# Substitutions in a minibinder against a Geminicoccus methyltransferase

The surface covered by this binder was a mostly helical patch on a class I SAM-dependent methyltransferase from Geminicoccus. One helix offered largely small or nonpolar residues, with a strand beside it and a second, more charged helix nearby.

Target sequence: MSDDAFDRFERDVHDRLAPSYRDLFEPVTALAVEGLLDAAGVRPGGRHGDLACGSGIVALGALERGAEVEAFDLSPGMLAILHGRAPEIQVASASVERLPVEDRHFDTLTMSFGIGHLSAPDAAIAEARRVLKPGGRIALSWWSGPDENRVNGLFVDLIEELALTAPPDLLPPGPPIFRFADRKALVGLLDEAGFEDICLESLGFRHVVPAAADWWDIGQGAFARVSAILGAQSDAARERVRALFLERAETYRTGDGISIPIKFHLVSGSVSEADEGAA

Starting minibinder, 93 residues: DALFEVIMIIINEGISDTKELIKLLKEYVEKNPDDKLIKALYEAYKKLEGKATKEKLIEATKEAIKEIKAKGDPKDVELLEGFLVLIEQFDDN

Computed backbone of the complex, before any changes:
Amino acid sequence: MSDDAFDRFERDVHDRLAPSYRDLFEPVTALAVEGLLDAAGVRPGGRHGDLACGSGIVALGALERGAEVEAFDLSPGMLAILHGRAPEIQVASASVERLPVEDRHFDTLTMSFGIGHLSAPDAAIAEARRVLKPGGRIALSWWSGPDENRVNGLFVDLIEELALTAPPDLLPPGPPIFRFADRKALVGLLDEAGFEDICLESLGFRHVVPAAADWWDIGQGAFARVSAILGAQSDAARERVRALFLERAETYRTGDGISIPIKFHLVSGSVSEADEGAA
Amino acid sequence: DALFEVIMIIINEGISDTKELIKLLKEYVEKNPDDKLIKALYEAYKKLEGKATKEKLIEATKEAIKEIKAKGDPKDVELLEGFLVLIEQFDDN
């Protein structure tokens, strides 16, 4: 009986943040959509599964390419958002560690920025392999480290510099928060599950917001650890942290606004076609 | 949670009619007498009797979200916000 308080924390906070995630963070995660769909090989008429789909921007992209799409998330709030956007996409409330899907069902799978939130990422990848057809392909995305992915990284800088903490009942101890920023760890997930033709690509973009306060709001509305740590501070301390954050965010100002460096990894791999061997 | 189940039924059965929704909520209130969230939502909708347009349901749901944000369980806010997205897509009956 393994009880992982950190996994419950991650799920509970992200469930609570679902609508603000859509409004504040979706433009950032949208940067990965075309790369994920390309890496997975999503095509017209293919059967595609979007795992940990959130509000569904990757599922919507797959639908736009003409795929037959099914989408999975534990959050009914997220599924409701996706249903409102595209009622023709079949959705199910399910853990990606145990999908309500038969073996060899999908041609392609995606998991956009989901793998790092899972309590058993190896089980999720094994389940992905089970539901893929021979020759089928999965693509996943996850953030690079805080020195390169600045949308989270500026908050990490301040938390470390000011030694900000939260009590364990607000932020339980858990696995290293940047475990899948490591490219070898992402490749290893697929390799150890028996995927072949593993590819990894790291992509960099800029996300422009009108004001430094917009960046602050992303952190409050989209990052569970940041939200928990800042919520544990007194009002006065939080205002001082915010003031310092805004000052530093201004160093990212360009003519168009605050330009936030975004960096993430795409990893993909295929299931062997060995079942078709001469048989 | 009863509202979770109602959300999935709306999605799976393609419910888009306000009268069907209110009937479904009544059923789930009766099945779940201790569920405070679905009971409060149904009672707010029942007050609209005969005038439960899509717009009135949206307004009532937004007021419920506001009240719960002030004092309620954050999970209840999430469920209501997802529910609101669904009813915004209902028919204009």
């Amino acid at each position: 009986m393994s009880d992982d308080a950190f996994d419950r924390f991650e799920r509970d906070v992200h469930d609570r943040l679902a609508p603000s995630y859509r409004d504040l963070f979706e433009p950032v995660t949208a940067l990965a959509v075309e790369g994920l769909l390309d890496a997975a090989g999503v095509r017209p008429g293919g059967r595609h599964g979007d795992l940990a789909c959130g509000s569904g921007i990757v599922a919507l992209g797959a639908l736009e390419r003409g795929a037959e799409v099914e989408a999975f998330d534990l959050s009914p709030g997220m599924l409701a958002i996706l249903h409102g956007r595209a009622p023709e996409i079949q959705v199910a409330s399910a853990s990606v560690e145990r999908l309500p899907v038969e073996d060899r069902h999908f041609d392609t799978l995606t998991m956009s920025f989901g793998i790092g939130h899972l309590s058993a990422p190896d089980a999720a990848i094994a389940e992905a392999r089970r539901v893929l057809k021979p020759g089928g392909r999965i693509a996943l995305s996850w953030w690079s480290g805080p020195d390169e992915n600045r949308v989270n990284g500026l908050f990490v800088d301040l938390i470390e510099e000011l030694a900000l903490t939260a009590p364990p009942d607000l932020l339980p101890p858990g696995p290293p928060i940047f475990r899948f920023a490591d490219r070898k760890a992402l490749v290893g997930l697929l390799d150890e599950a028996g995927f072949e033709d593993i590819c990894l690509e790291s992509l960099g973009f800029r996300h422009v917001v009108p004001a430094a306060a917009d960046w602050w709001d992303i952190g409050q509305g989209a990052f569970a650890r940041v939200s928990a740590i800042l919520g544990a501070q007194s009002d006065a301390a939080r205002e001082r942290v915010r003031a310092l954050f805004l000052e530093r965010a201004e160093t990212y100002r360009t003519g168009d606004g605050i330009s936030i460096p975004i960096k993430f990894h795409l990893v993909s791999g295929s299931v062997s076609e060995a079942d078709e061997g001469a048989a | 949670d009863a509202l979770f189940e109602v959300i999935m039924i709306i999605i799976n059965e393609g419910i888009s009619d306000t009268k069907e929704l209110i009937k479904l909520l009544k059923e789930y209130v009766e099945k779940n007498p201790d569920d405070k969230l679905i009971k409060a939502l149904y009672e707010a909708y029942k007050k609209l009797e005969g005038k439960a347009t899509k717009e009135k349901l949206i307004e009532a749901t937004k007021e419920a979200i506001k009240e719960i944000k002030a004092k309620g369980d954050p999970k209840d806010v999430e469920l209501l916000e997802g529910f609101l997205v669904l009813i915004e897509q209902f028919d204009d009956n």

The binder met this patch through its helices 1 and 5. All structures and binding effects described here came from computation, not measurement. At each step, a script made substitutions in the parent, meaning the best design so far.

## Step 1: Aspartate in place of Asn12, arginine of Leu79, glutamine of Glu81, serine of Gly82

In binder helix 5, Leu79 rested on target Pro76, Glu81 lay against Pro19, and Gly82 grazed Gly77 and Ala80. Asn12, in helix 1, brushed target Val91. The predicted effect of the four substitutions on binding, judged against the parent, was neutral, and they were not kept.

Arg79 and Gln81 made no lasting contacts, Asp12 and Ser82 kept the same faint ones, and binder Glu78 gained contact with target Arg16. The lost contacts may have been dispensable, or offset by other changes.

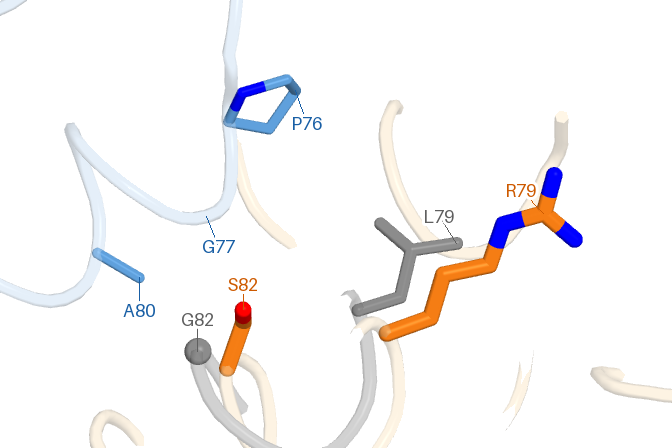
Serine in place of Gly82 and arginine in place of Leu79, with old side chains gray, new ones orange, and target Pro76, Gly77 and Ala80 blue. Here and below, any dashes link polar atoms that lie close in one sampled model; the description keeps to bonds found in a majority of the models.

## Step 2: Glycine in place of Met8, aspartate of Pro74, alanine of Val85, lysine of Leu86

Binder Met8 touched target Leu79 and Ser93. Along helix 5, Pro74 met target Arg16, Val85 met Ile81, and Leu86 covered Ala80 and His83. The variant was predicted to engage the target less strongly than the parent did, and was dropped.

It had no reliable bound position. Removing several nonpolar contacts together was a plausible cause, though no single substitution could be blamed.

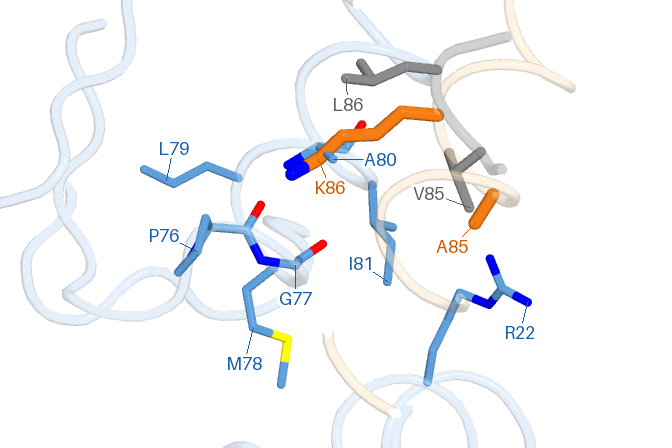
Lysine in place of Leu86 and alanine in place of Val85, overlaid on the parent's pose near target Ala80 and Ile81.

## Step 3: Asparagine in place of Gln89

Gln89, late in binder helix 5, leaned on target Gly84. Predicted affinity for the asparagine variant went up, and it became the parent.

Asn89 only skimmed Gly84, so the contacts did not explain the gain. A shorter amide may simply have fitted this edge more easily.

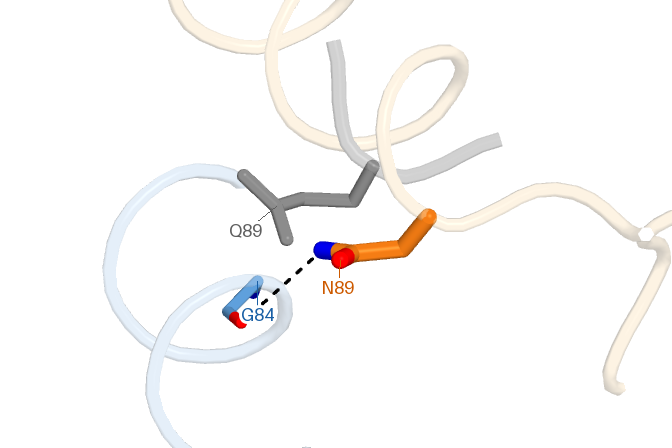
Asparagine in place of Gln89, beside target Gly84.

## Step 4: Arginine in place of Glu81

In this parent, Glu81 of helix 5 lightly touched target Pro19. For the arginine variant, modelled binding probably deteriorated, so glutamate stayed.

The new contacts could not be assigned with confidence. Target Arg22 lay nearby, suggesting repulsion between positive charges. That would also fit the tolerance of uncharged glutamine in step 1.

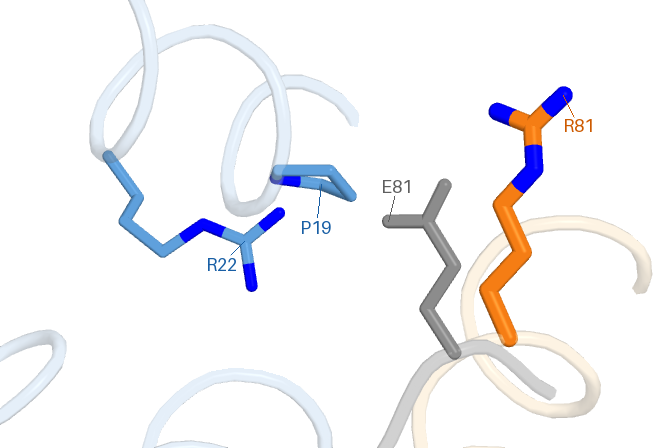
Arginine in place of Glu81, with target Pro19 and Arg22.

## Step 5: Methionine in place of Phe83

Phe83 sat in binder helix 5 without any consistent target contact. With methionine there, the binder was predicted to grip the target far worse, and the parent was retained.

No dependable pose emerged, and direct contacts offered no explanation. The aromatic ring may have braced the binder's own fold in a way that flexible methionine could not.

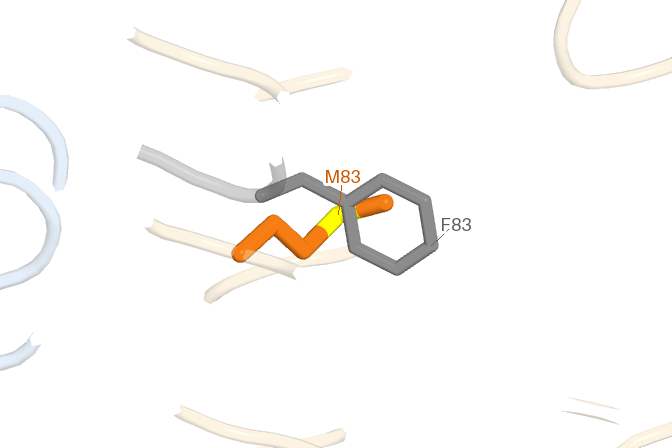
Methionine in place of Phe83, with no target residue near enough to draw.

## Step 6: Histidine in place of Ile11

Ile11, in binder helix 1, nestled against target His83 and Val91. The computed effect of histidine on binding was a large reduction from the parent, so isoleucine remained.

The variant's placement was uncertain. A flat, polar ring was probably a poor replacement for branched hydrocarbon between the target's helix and strand, since burying polar atoms costs them their bonds to water.

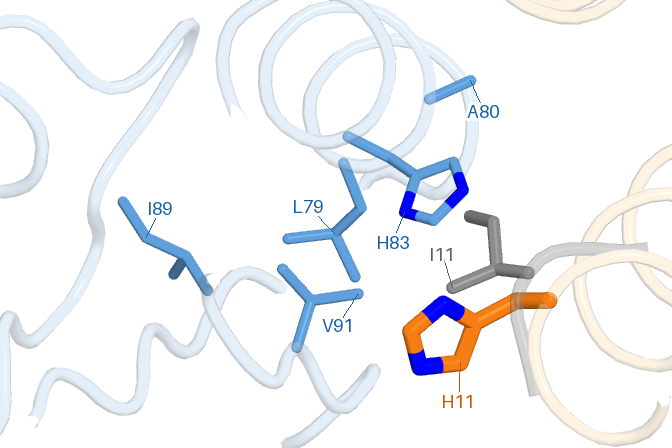
Histidine in place of Ile11, overlaid on the parent's pose among target Leu79, Ala80, His83 and Val91.

## Step 7: Glutamate in place of Val85

Val85 of binder helix 5 lay on target Ile81. In the model, the glutamate variant engaged the target far less strongly than the parent did, and it was discarded.

No convincing complex was found. The likely difficulty was a longer, charged side chain pressed against a nonpolar surface.

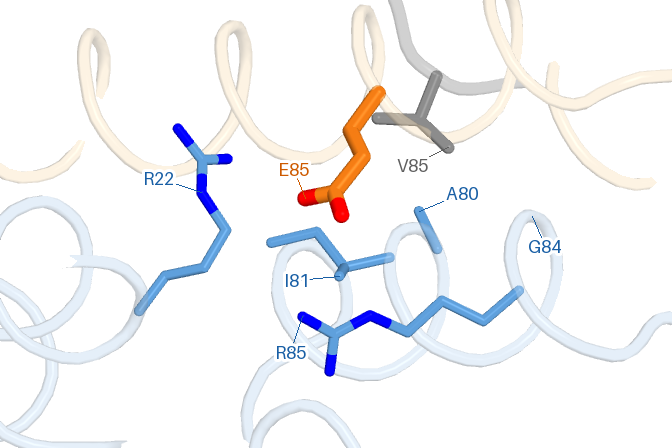
Glutamate in place of Val85, overlaid on the parent's pose near target Ala80, Ile81 and Gly84.

## Step 8: Isoleucine in place of Glu78

Glu78, in binder helix 5, touched target Pro19 and hydrogen-bonded to Ser75, but sat close to the like charge of Asp15. Predicted affinity for the isoleucine variant rose, and it became the parent, carrying Asn89 along.

Ile78 settled against target Asp15 and Gly77. Relief from repulsion, together with nonpolar packing, apparently outweighed the lost hydrogen bond.

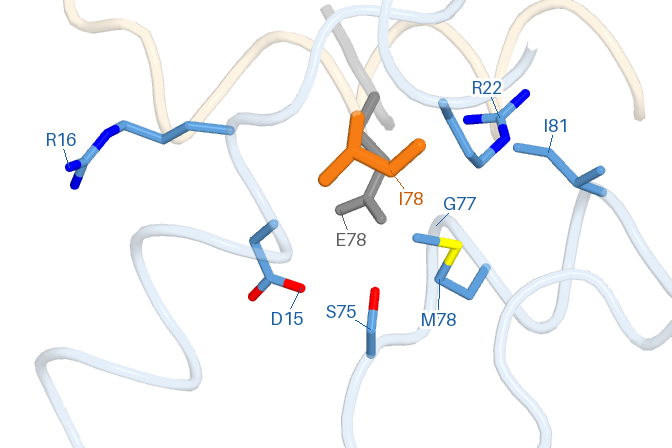
Isoleucine in place of Glu78, with target Asp15, Ser75 and Gly77.

## Step 9: Aspartate in place of Leu79

The binder's Leu79, in helix 5, still rested on target Pro76. For the aspartate variant, computed binding deteriorated sharply, and leucine was kept.

The bound arrangement was unresolved. Arginine had been tolerated here in step 1, albeit among other substitutions in an earlier parent, so losing leucine seemed an incomplete explanation. Adding negative charge near target Asp15 was a likelier one.

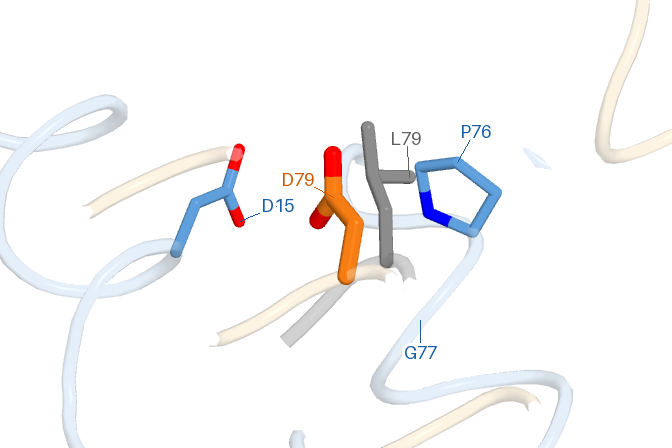
Aspartate in place of binder Leu79, overlaid on the parent's pose near target Asp15, Pro76 and Gly77.

## Step 10: Asparagine in place of Ile7

Ile7 pressed on target Pro76 from binder helix 1. With asparagine, the binder was expected to grip the target much worse, and the parent stood.

The variant could not be placed reliably. A polar amide probably covered the proline ring poorly, and asparagine may also have weakened the helix.

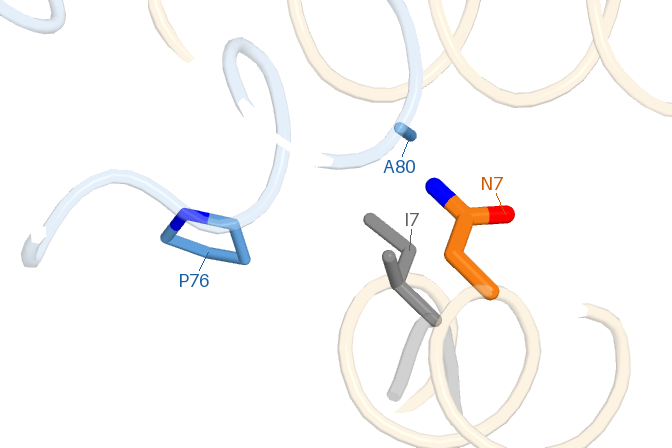
Asparagine in place of Ile7, with target Pro76 and Ala80.

## Step 11: Phenylalanine in place of Met8, glutamine of Lys75, phenylalanine of Val77, arginine of Asn89

Binder Met8 spanned target Pro76, Leu79 and Ser93. In helix 5, Lys75, Val77 and Asn89 grazed target Asp15, Pro19 and Gly84, respectively. The predicted effect on binding was a large reduction from the parent, and none of the substitutions was carried forward.

There was no trustworthy pose to inspect. A rigid ring may have fitted badly where methionine could bend, but the other substitutions could equally have contributed.

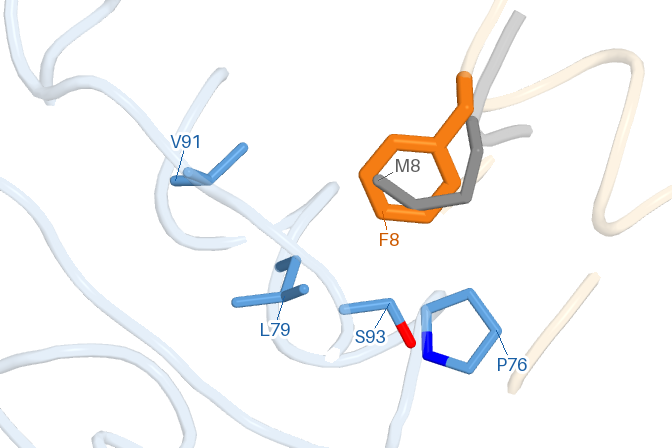
Phenylalanine in place of Met8, with target Pro76, Leu79, Val91 and Ser93.

## Step 12: Phenylalanine in place of Met8, valine of Ile11, proline of Lys69, arginine of Ile78

Binder Met8 had the same partners as before, Ile11 met target Ala80, His83 and Val91, and Ile78 met target Asp15 and Gly77. Lys69, in helix 4, had no stable target contact. The variant was predicted to engage the target far less strongly than the parent did, and was set aside.

Its contacts could not be determined. Disturbed nonpolar packing and a proline within a helix were both plausible causes. Phenylalanine at position 8 again came in company, leaving its own effect unknown.

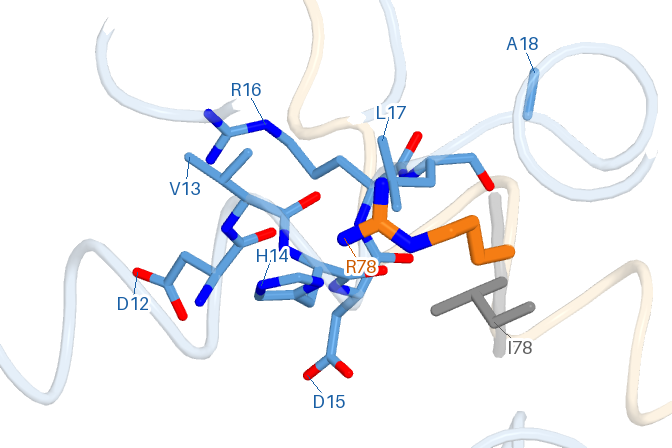
Arginine in place of Ile78, overlaid on the parent's pose near target Asp15, Arg16 and Ala18.

## Step 13: Aspartate in place of Phe4

Phe4, early in binder helix 1, lay across target Pro76 and Ser93. Predicted affinity for the aspartate variant went up greatly, and Asp4 joined Ile78 and Asn89 in the parent.

Asp4 touched only Pro76. Binder Met8 gained contact with target Ala92 and Ile78 with target Pro19, while binder Leu79 left Pro76. Removing the bulky ring may have let the binder settle differently, and aspartate often stabilizes a helix's first turn. The contacts alone did not account for so large a gain.

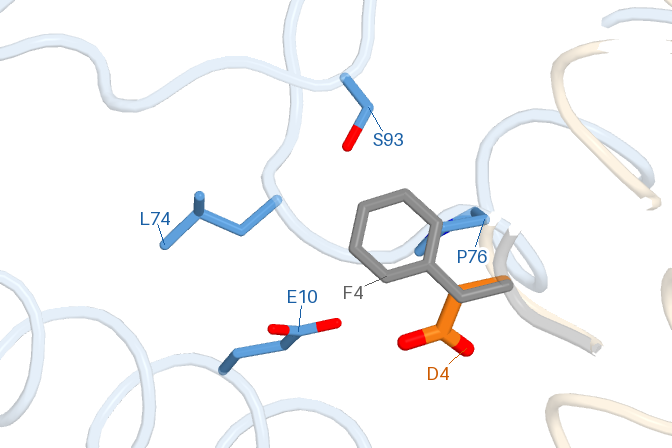
Aspartate in place of Phe4, with target Pro76 and Ser93.

## Step 14: Leucine in place of Ile7, glutamate of Lys23, phenylalanine of Tyr45, alanine of Val85

Binder Ile7 touched target Pro76, and Val85 touched target Ile81. Lys23 in helix 2 and Tyr45 in helix 3 made no sustained target contact. For this variant, modelled binding probably improved, and all four substitutions were kept.

Leu7 reached target Ala80 as well as Pro76, while Ala85 only brushed Ala80, Ile81 and Gly84. Glu23 and Phe45 stayed off the interface. Binder Glu81 gained contact with target Ile81, Asn89 hydrogen-bonded to the backbone of target Gly84, and Met8 lost target Ala92. Leucine's shape and alanine's smallness may have allowed closer seating, but neither was tested alone.

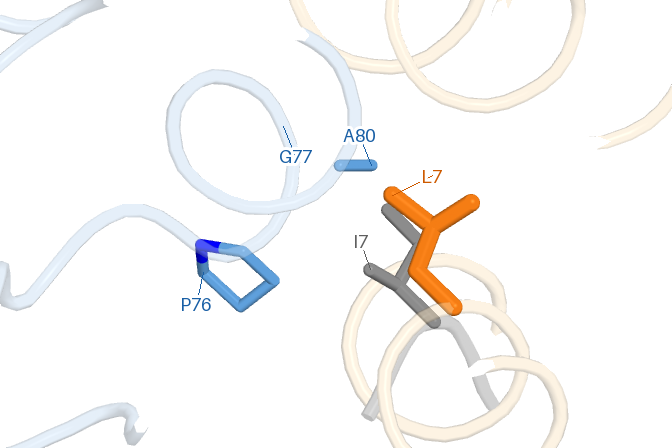
Leucine in place of Ile7, with target Pro76, Gly77 and Ala80.

## The resulting design

The step 14 variant was the best overall, with a confidently modelled interface and far better predicted binding than the start. It carried Asp4, Leu7, Glu23, Phe45, Ile78, Ala85 and Asn89.

Final sequence: DALDEVLMIIINEGISDTKELIELLKEYVEKNPDDKLIKALYEAFKKLEGKATKEKLIEATKEAIKEIKAKGDPKDVILLEGFLALIENFDDN

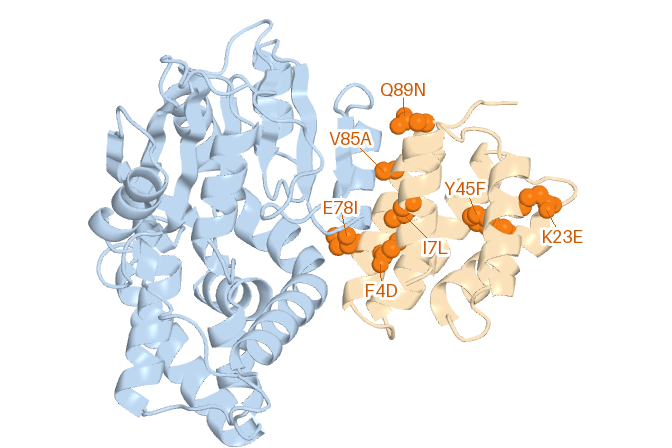
The whole final complex, with the target pale blue, the binder pale orange, and side chains that differ from the start as orange spheres.

## What this target wants from a binder

On binder helix 1, the predictions favored nonpolar Leu7, Met8 and Ile11, which together covered target Pro76, Leu79, Ala80, His83, Val91 and Ser93. At position 4, they preferred small, acidic aspartate to phenylalanine.

On helix 5, they favored nonpolar Ile78 between the target's two helices, where it finally met Ala18, Pro19, Gly77, Met78 and Ile81. Binder Leu86 covered target Ala80 and His83, while Lys75 and Val77 lay against target Asp15 and Pro19. Polar groups suited the edges: acidic Glu81 formed a salt bridge with target Arg22, and the short amide of Asn89 bonded to the Gly84 backbone. Position 85 accommodated small nonpolar side chains.

The predictions disfavored polar replacements at binder positions 7 and 11, negative charge at 78, 79 and 85, and positive charge at 81. They also favored keeping Phe83, a reminder that a residue without target contacts can still matter.